A tyrosine on a helix of the DUF6894 domain-containing protein from Alphaproteobacteria sits at the heart of this site, with nonpolar and charged side chains around it. The binder is an antibody Fv. Structures and outcomes alike are computed: a prediction, not an assay, ranks each variant.

Target sequence: MPRYYFDIKDGQDFPDAEGSEWPDLNAARVEAVRYAAEVLKEMPERFWHCEAWLMSVFDQHRQPLFTLKFVAETAPLPKAA

Starting Fv: VH: QVQLQESGPGLVKPSETLSLTCTVSGFSDSYYGDHWVRQAPGKGLEWLGVIFSDSSTKYNTPFTSRLTISVDTSKNQFSLKLSSVTAADTAVYYCARRSSPFSHHWGQGTLVTVSS VL: EIVLTQSPDFQSVTPKEKVTITCRASQSVGIDLHWYQQKPDQSPKLLIKHASTLLSGIPSRFSGSGSGTDFTLTINSLEAEDAATYYCQQSDSFPYTFGQGTKLEIK

Predicted structure:
């Protein structure tokens, strides 16, 4: 099975040195969402200490595949949608 | 490659403090958390607590007044202190590190007996 | 705190049979339920994460299912080396909790 790497950036870089094996890209996408949700739930304060919380996913050759980006935007003055 | 080993006294007297150290060899980043888990003889697993890379901790409810988990990054170690022990604290103590999203490494466990 | 109740507590099983172990949570844990295997005198080993995700290196005879409060670990065609105690563990909320364990023995 292909190996994927799930790096976290929360103002600092936390590269995934070990990686993990998944059947295909769709499986890696699902697990990236599950893992990101788990980490954010465990450490919600770290989300607020950076401009964007990122999980970047790479293939077995460390080529970038996709990035999950979590941001909070300051609410603007009320206006029509 | 990543290996964890528990160390500390195997025998502790009642009312004293149980103190254990987990030494990590290999990759040292603990962003995902360093945990302590114990298992009384013939019983199930009991999660004690976790320390994260920012030194924040979460402890299991019965242990909040007695348990301290700490980290020494210069020695690549994290530690457990459990005060005011009784015979009920006799258990095999495991340390564990979550080294990546999907990788967990466990020590071999160390038996600590609380006996007068 | 979330209590996890496993069933059965103990089962004696003939090789090549199908084994089903259940874990019931006292409140919903979504899919944040994981399965560990512990062989005698060994540390626990993570088998399944997020209810149904089989980890690398774990035999395909292991599978997990469920969400919310009811979860199942299945071993299709039991092997002798599967004799162990199995635990469910939730990570939906602190404190993390384990089920009481299910011990499997080979006849």
């Amino acid at each position: 099975m292909p190996r994927y790497y799930f790096d976290i950036k929360d103002g600092q870089d936390f590269p995934d040195a070990e990686g993990s094996e998944w059947p295909d890209l769709n499986a890696a996408r699902v697990e990236a969402v599950r893992y990101a949700a788990e980490v954010l739930k465990e450490m919600p304060e770290r989300f607020w200490h950076c401009e964007a919380w990122l999980m970047s996913v790479f293939d077995q050759h460390r080529q970038p595949l996709f990035t999950l980006k979590f941001v909070a935007e300051t609410a603007p003055l009320p206006k029509a949608a | 490659q990543v290996q964890l080993q528990e160390s500390g006294p195997g025998l502790v007297k009642p009312s004293e403090t149980l103190s254990l150290t987990c030494t990590v060899s290999g990759f040292s980043d603990s962003y995902y958390g360093d945990h302590w888990v114990r298992q009384a003889p013939g019983k199930g697993l009991e999660w004690l607590g976790v320390i994260f890379s920012d030194s924040s901790t979460k402890y299991n409810t019965p242990f909040t007044s007695r348990l301290t988990i700490s980290v020494d990054t210069s020695k690549n170690q994290f530690s457990l202190k459990l005060s005011s022990v009784t015979a009920a604290d006799t258990a095999v103590y495991y340390c564990a590190r979550r080294s990546s999203p999907f990788s967990h490494h466990w020590g071999q466990g160390t038996l600590v007996t609380v006996s007068s | 705190e979330i209590v996890l109740t496993q069933s059965p507590d103990f089962q004696s099983v003939t090789p090549k049979e199908k084994v089903t172990i259940t874990c019931r949570a006292s409140q919903s844990v979504g899919i944040d339920l994981h399965w560990y295997q512990q062989k005698p005198d060994q540390s626990p080993k993570l088998l399944i994460k997020h209810a149904s995700t089989l980890l690398s290196g774990i035999p395909s005879r292991f599978s997990g299912s469920g969400s919310g409060t009811d979860f199942t670990l299945t071993i299709n065609s039991l092997e002798a080396e599967d004799a162990a105690t199995y635990y469910c563990q939730q990570s939906d909320s602190f404190p993390y909790t384990f089920g009481q364990g299910t011990k499997l023995e080979i006849k």

Binder residues are marked HC (heavy chain) or LC (light chain), and unmarked residues, such as that tyrosine, Y35, belong to the target. Numbering is sequential along each chain and follows no antibody scheme. Each step makes a substitution in the parent, the best design so far.

As a result of HC S99->G, in CDR-H3, predicted affinity increases. The serine hydrogen bonds to E18, whereas the glycine only grazes Y35. Elsewhere, HC P101 gains packing on E31, LC K49 forms a salt bridge to it, and HC F52 meets E42, while contacts such as HC R98 with Y35 drop out. Glycine may let the loop settle in a way that is worth more than the hydrogen bond. The substitution is carried forward.

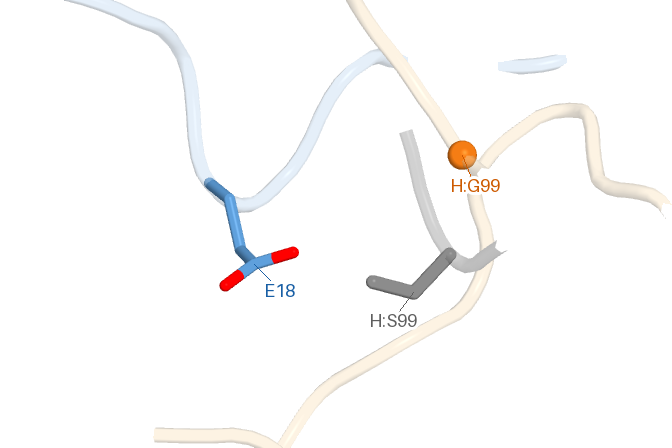
HC S99->G near E18, with the old side chain in gray, the new one in orange and target residues in blue. Here and below, any dashes link polar atoms that lie close in one sampled model; the discussion ignores those that don't recur across predictions.

If HC R98->G goes ahead, the parent is predicted to remain the better binder by far. In the parent, this CDR-H3 arginine forms a salt bridge with E42 on the target helix. With glycine there, the Fv cannot be placed reliably on the target. Losing a positive charge opposite an acidic surface is a likely cause, though consecutive glycines may also leave the loop too loose.

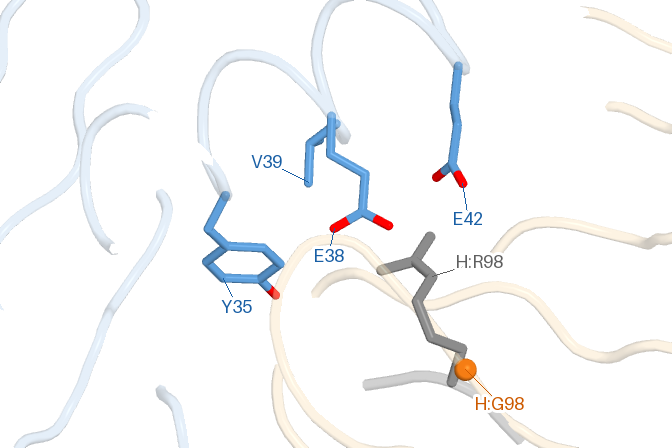
HC R98->G laid onto the parent's pose, with Y35, E38, V39 and E42.

Were the binder to take on HC Y31->M, the result would be a loss of predicted binding. The CDR-H1 tyrosine lies against a nonpolar patch made of I8, F14, V39 and M43. Methionine covers the same patch and reaches Y35 too, and HC Y32 gains contacts with Y35 and E38. However, HC R98 loses its salt bridge to E42, HC F52 leaves E42 and HC P101 leaves F6. The cost may lie in these knock-on changes.

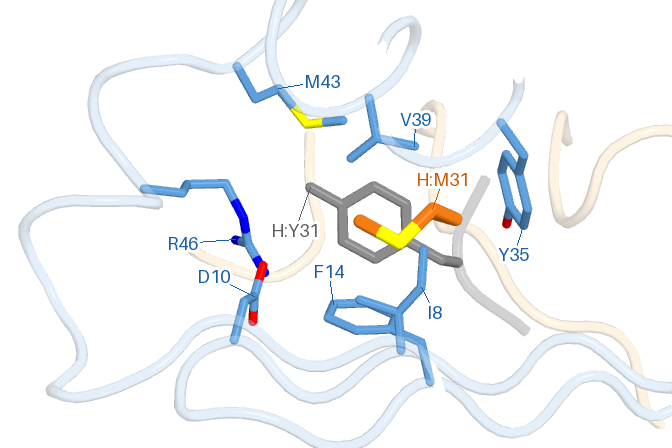
HC Y31->M among I8, F14, Y35, V39 and M43.

The binder carrying HC S56->Y, in CDR-H2, is modelled to underperform the parent. Serine just brushes M43 and tyrosine just brushes E45, so the large ring finds little to rest on. HC Y31 gains a hydrogen bond to W53 and HC Y32 gains packing, but E31 loses both HC P101 and LC K49, which may outweigh those additions.

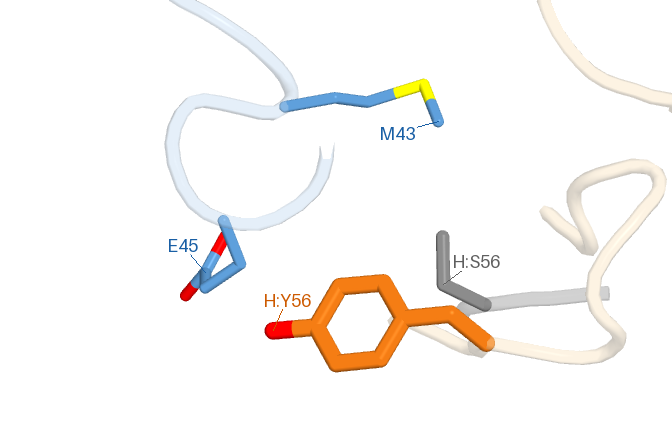
HC S56->Y with M43 and E45.

For the HC Y31->L variant, we'd expect binding on par with the parent's. Leucine touches I8, F14, V39 and M43 just as tyrosine does, which suggests that the patch does not require an aromatic ring. The Fv shifts on the target, bringing HC Y32 against V39, E42 and M43 while HC P101 comes off F6 and E31 and HC F52 comes off E42. The exchange appears even, and the parent keeps its tyrosine.

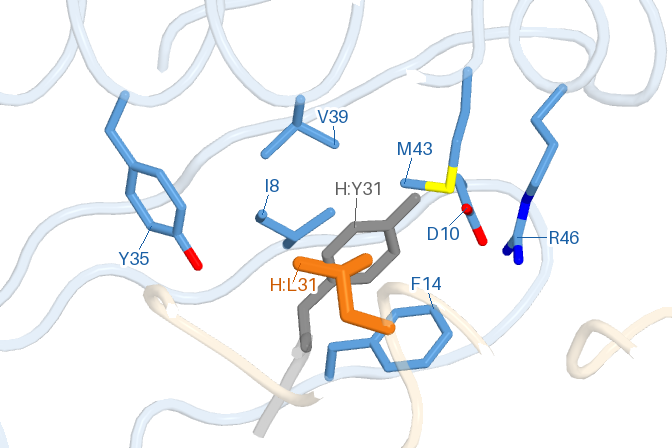
HC Y31->L among I8, F14, V39 and M43.

With HC S53->I, computed affinity rises. The CDR-H2 serine has no consistent contact with the target, but isoleucine reaches F14 in the nonpolar patch. Covering more of that ring with a branched hydrocarbon side chain plausibly explains the gain, and a salt bridge that appears between HC R98 and E38 may contribute. This variant becomes the parent.

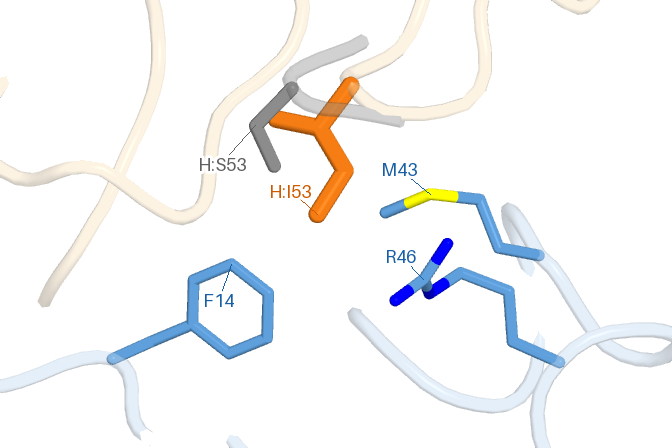
HC S53->I with F14, M43 and R46.

If HC S28->T is made, the variant is predicted to match the parent. This CDR-H1 position is at the rim, where serine skims A17 and threonine skims A17 and E18. HC S30 picks up F14, while HC Y31 loses hydrogen bonds to D10 and R46 and HC S100 leaves Y35. An extra methyl group seems to be tolerated, but it is not kept.

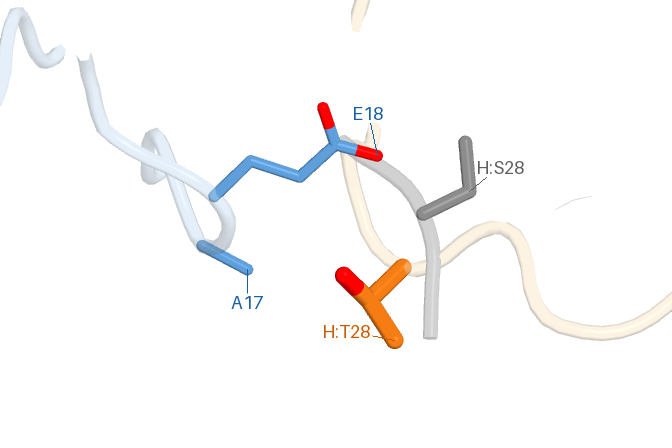
HC S28->T beside A17 and E18.

Were the binder to adopt HC D29->N, predicted binding would weaken. The CDR-H1 aspartate makes only glancing contact with P15 and A17, and asparagine adds a hydrogen bond to the P15 backbone. Removing a negative charge beside an acidic target loop would ordinarily look helpful. Here, despite some gains elsewhere, HC S100 loses its hydrogen bond to D16 and its contact with Y35, and HC Y31 lets go of R46. The new bond may come at the expense of the CDR-H3 fit.

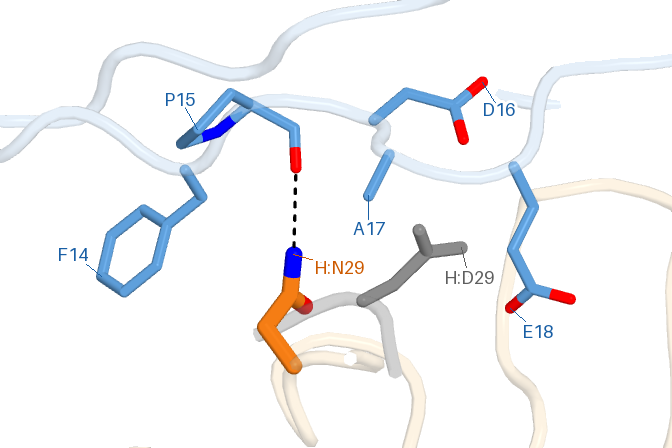
HC D29->N alongside the target loop from F14 to E18.

The Fv carrying LC T53->M, in CDR-L2, falls short of the parent in modelled binding. Threonine both rests against W22 and hydrogen bonds to R34. Methionine keeps the W22 contact but has no hydroxyl to offer R34, and the bond from HC Y31 to R46 also goes. This spot seems to suit a small side chain with both a polar and a nonpolar face.

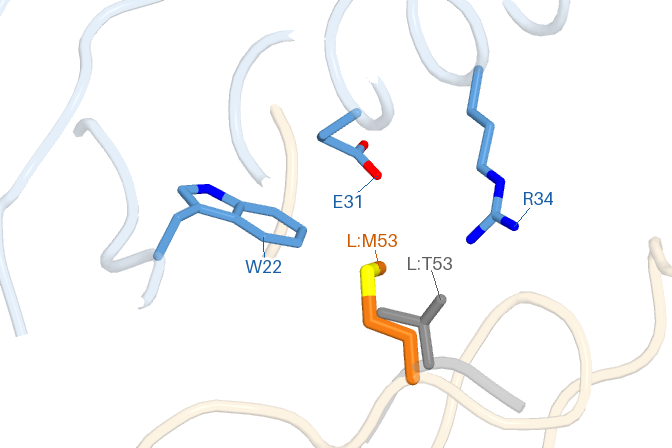
LC T53->M with W22, E31 and R34.

For HC P101->Y, we'd expect binding to be far weaker than the parent's. The CDR-H3 proline nestles against F6, E31 and Y35, and the tyrosine variant yields no trustworthy model of the complex. Proline is compact and restricts the backbone, so tyrosine probably overfills the space, changes the loop's shape, or both.

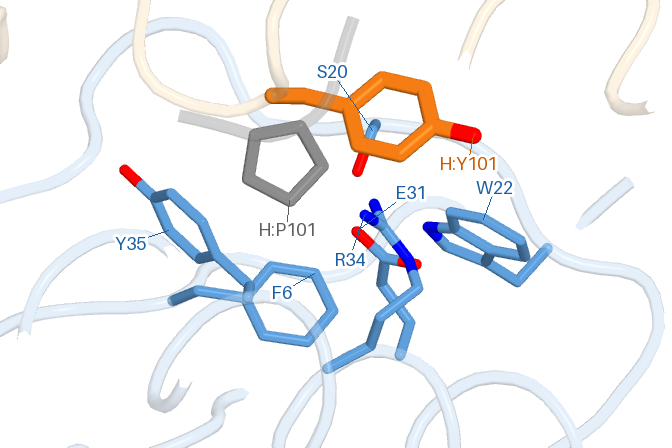
HC P101->Y with F6, W22, E31 and Y35.

As a result of HC S28->L, expected affinity decreases. Leucine exchanges serine's faint contact with A17 for an equally faint one with E18, a poor partner for a nonpolar group. Other CDR-H1 residues gain contacts, but HC S100 loses its hydrogen bond to D16. That loss does not occur with threonine at this position, so the bulkier leucine may be disturbing a bond that matters.

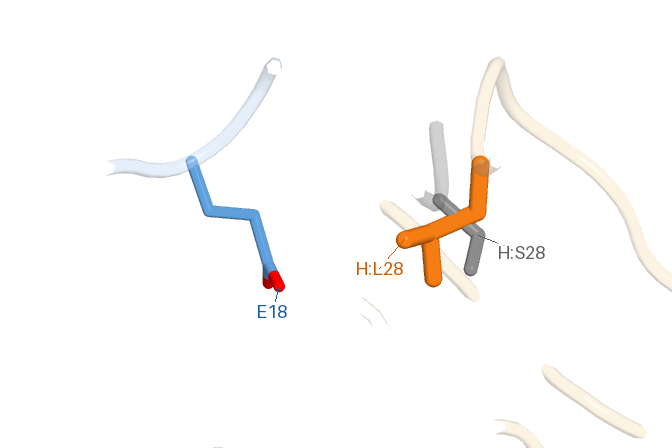
HC S28->L beside E18.

If LC D92->W goes ahead, predicted binding will stay about level with the parent's. The CDR-L3 aspartate forms a salt bridge with K41, which tryptophan hardly reaches. The LC S91 backbone gains a hydrogen bond to K41 and LC F94 settles against E42, possibly making up for the missing charge pair. The parent retains the aspartate.

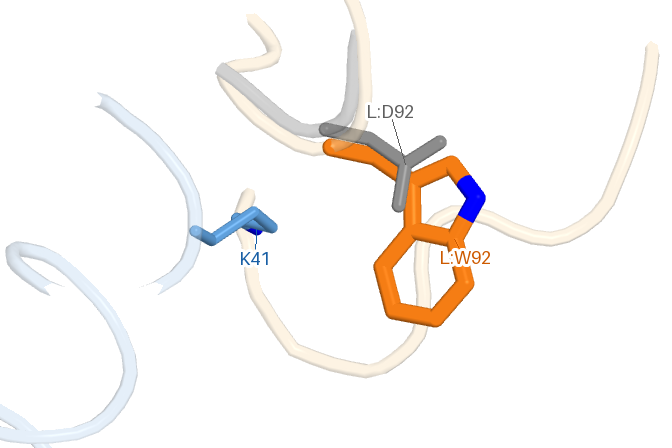
LC D92->W next to K41.

Taking on HC F102->N brings an improvement in computed binding. The CDR-H3 phenylalanine contacts S20 and W22, and asparagine keeps only S20. Elsewhere, HC I53 now reaches M43 and LC H50 lies against R34. A smaller, polar side chain may suit this largely polar target loop and let the other CDRs close in. The substitution joins the parent.

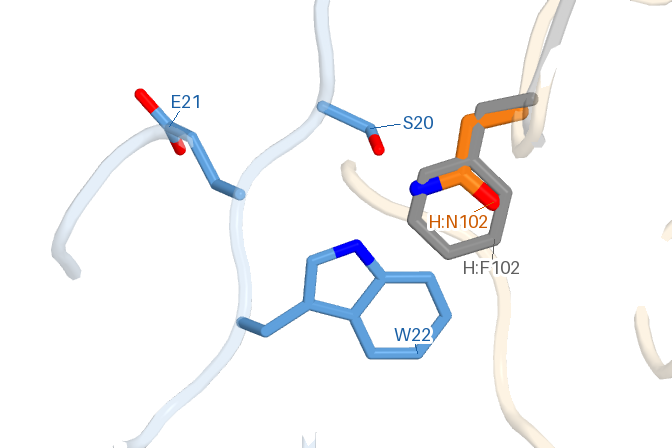
HC F102->N with S20, E21 and W22.

The binder carrying LC S93->T matches the parent in predicted binding. Neither side chain at this CDR-L3 position holds a contact with the target, which fits the neutral result. LC H50 comes away from R34 at no evident cost, so that contact alone probably counts for little. The parent is unchanged.

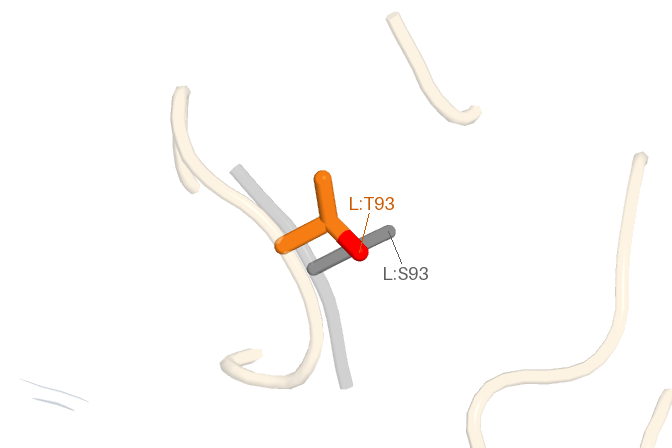
LC S93->T, with no target residue near enough to draw.

For the HC G99->S variant, we'd expect much weaker binding than the parent's. Restoring serine replaces glycine's light touch on Y35 with the original hydrogen bond to E18. HC Y31 gains a bond to W53 and HC I53 trades M43 for R46, while HC S100 loses D16 and LC H50 loses R34. Glycine is thus favored in both backgrounds, probably because of the loop conformation it allows, and it stays.

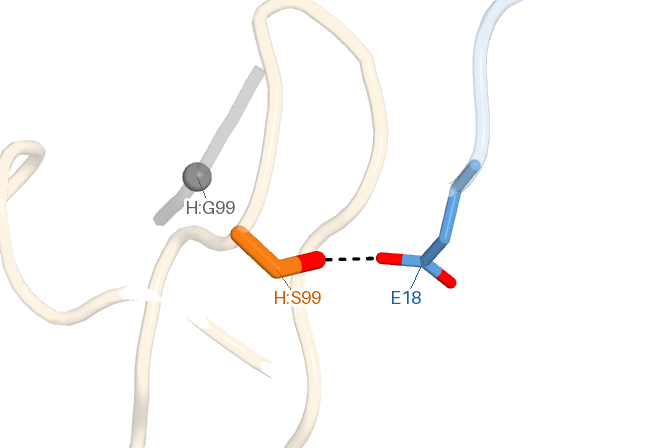
HC G99->S near E18.

The best design overall carries HC S53->I/S99->G/F102->N with the light chain unchanged. It is predicted to bind far better than the starting Fv, and its interface is modelled with confidence.

Final Fv: VH: QVQLQESGPGLVKPSETLSLTCTVSGFSDSYYGDHWVRQAPGKGLEWLGVIFIDSSTKYNTPFTSRLTISVDTSKNQFSLKLSSVTAADTAVYYCARRGSPNSHHWGQGTLVTVSS VL: EIVLTQSPDFQSVTPKEKVTITCRASQSVGIDLHWYQQKPDQSPKLLIKHASTLLSGIPSRFSGSGSGTDFTLTINSLEAEDAATYYCQQSDSFPYTFGQGTKLEIK

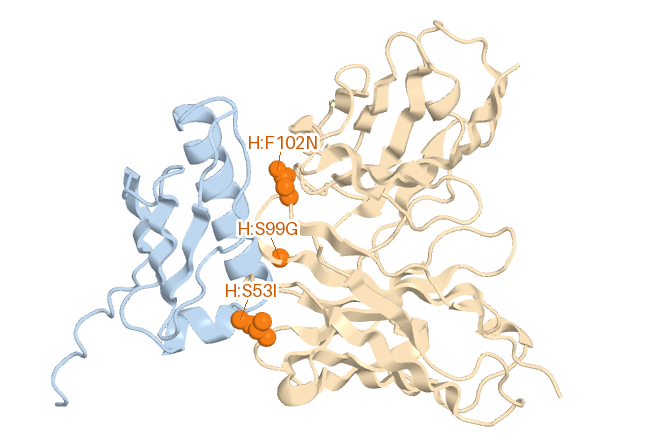
The whole final complex, with the target in pale blue, the binder in pale orange and HC S53->I/S99->G/F102->N as orange spheres.

The predictions favor a binder whose CDR-H3 fits closely around Y35. That means arginine at HC 98 for E38 and E42, glycine at HC 99, and a compact proline at HC 101 against F6, E31 and Y35. The largest predicted losses come from replacing these residues. At HC 102, a smaller polar side chain is preferred to phenylalanine. The hydrogen bond from HC S100 to D16 also looks worth protecting, since it disappears in several lower-ranked variants, although no step tests it directly.

The patch of I8, F14, V39 and M43 favors hydrophobic cover, with isoleucine at HC 53 and tyrosine or leucine, rather than methionine, at HC 31. On the light chain, threonine at LC 53 serves both W22 and R34, while the charge at LC 92 appears dispensable. The predictions argue against bulk at the rim positions HC 28 and HC 56. They also argue against asparagine at HC 29 and serine at HC 99, each of which adds a local hydrogen bond while contacts elsewhere are lost.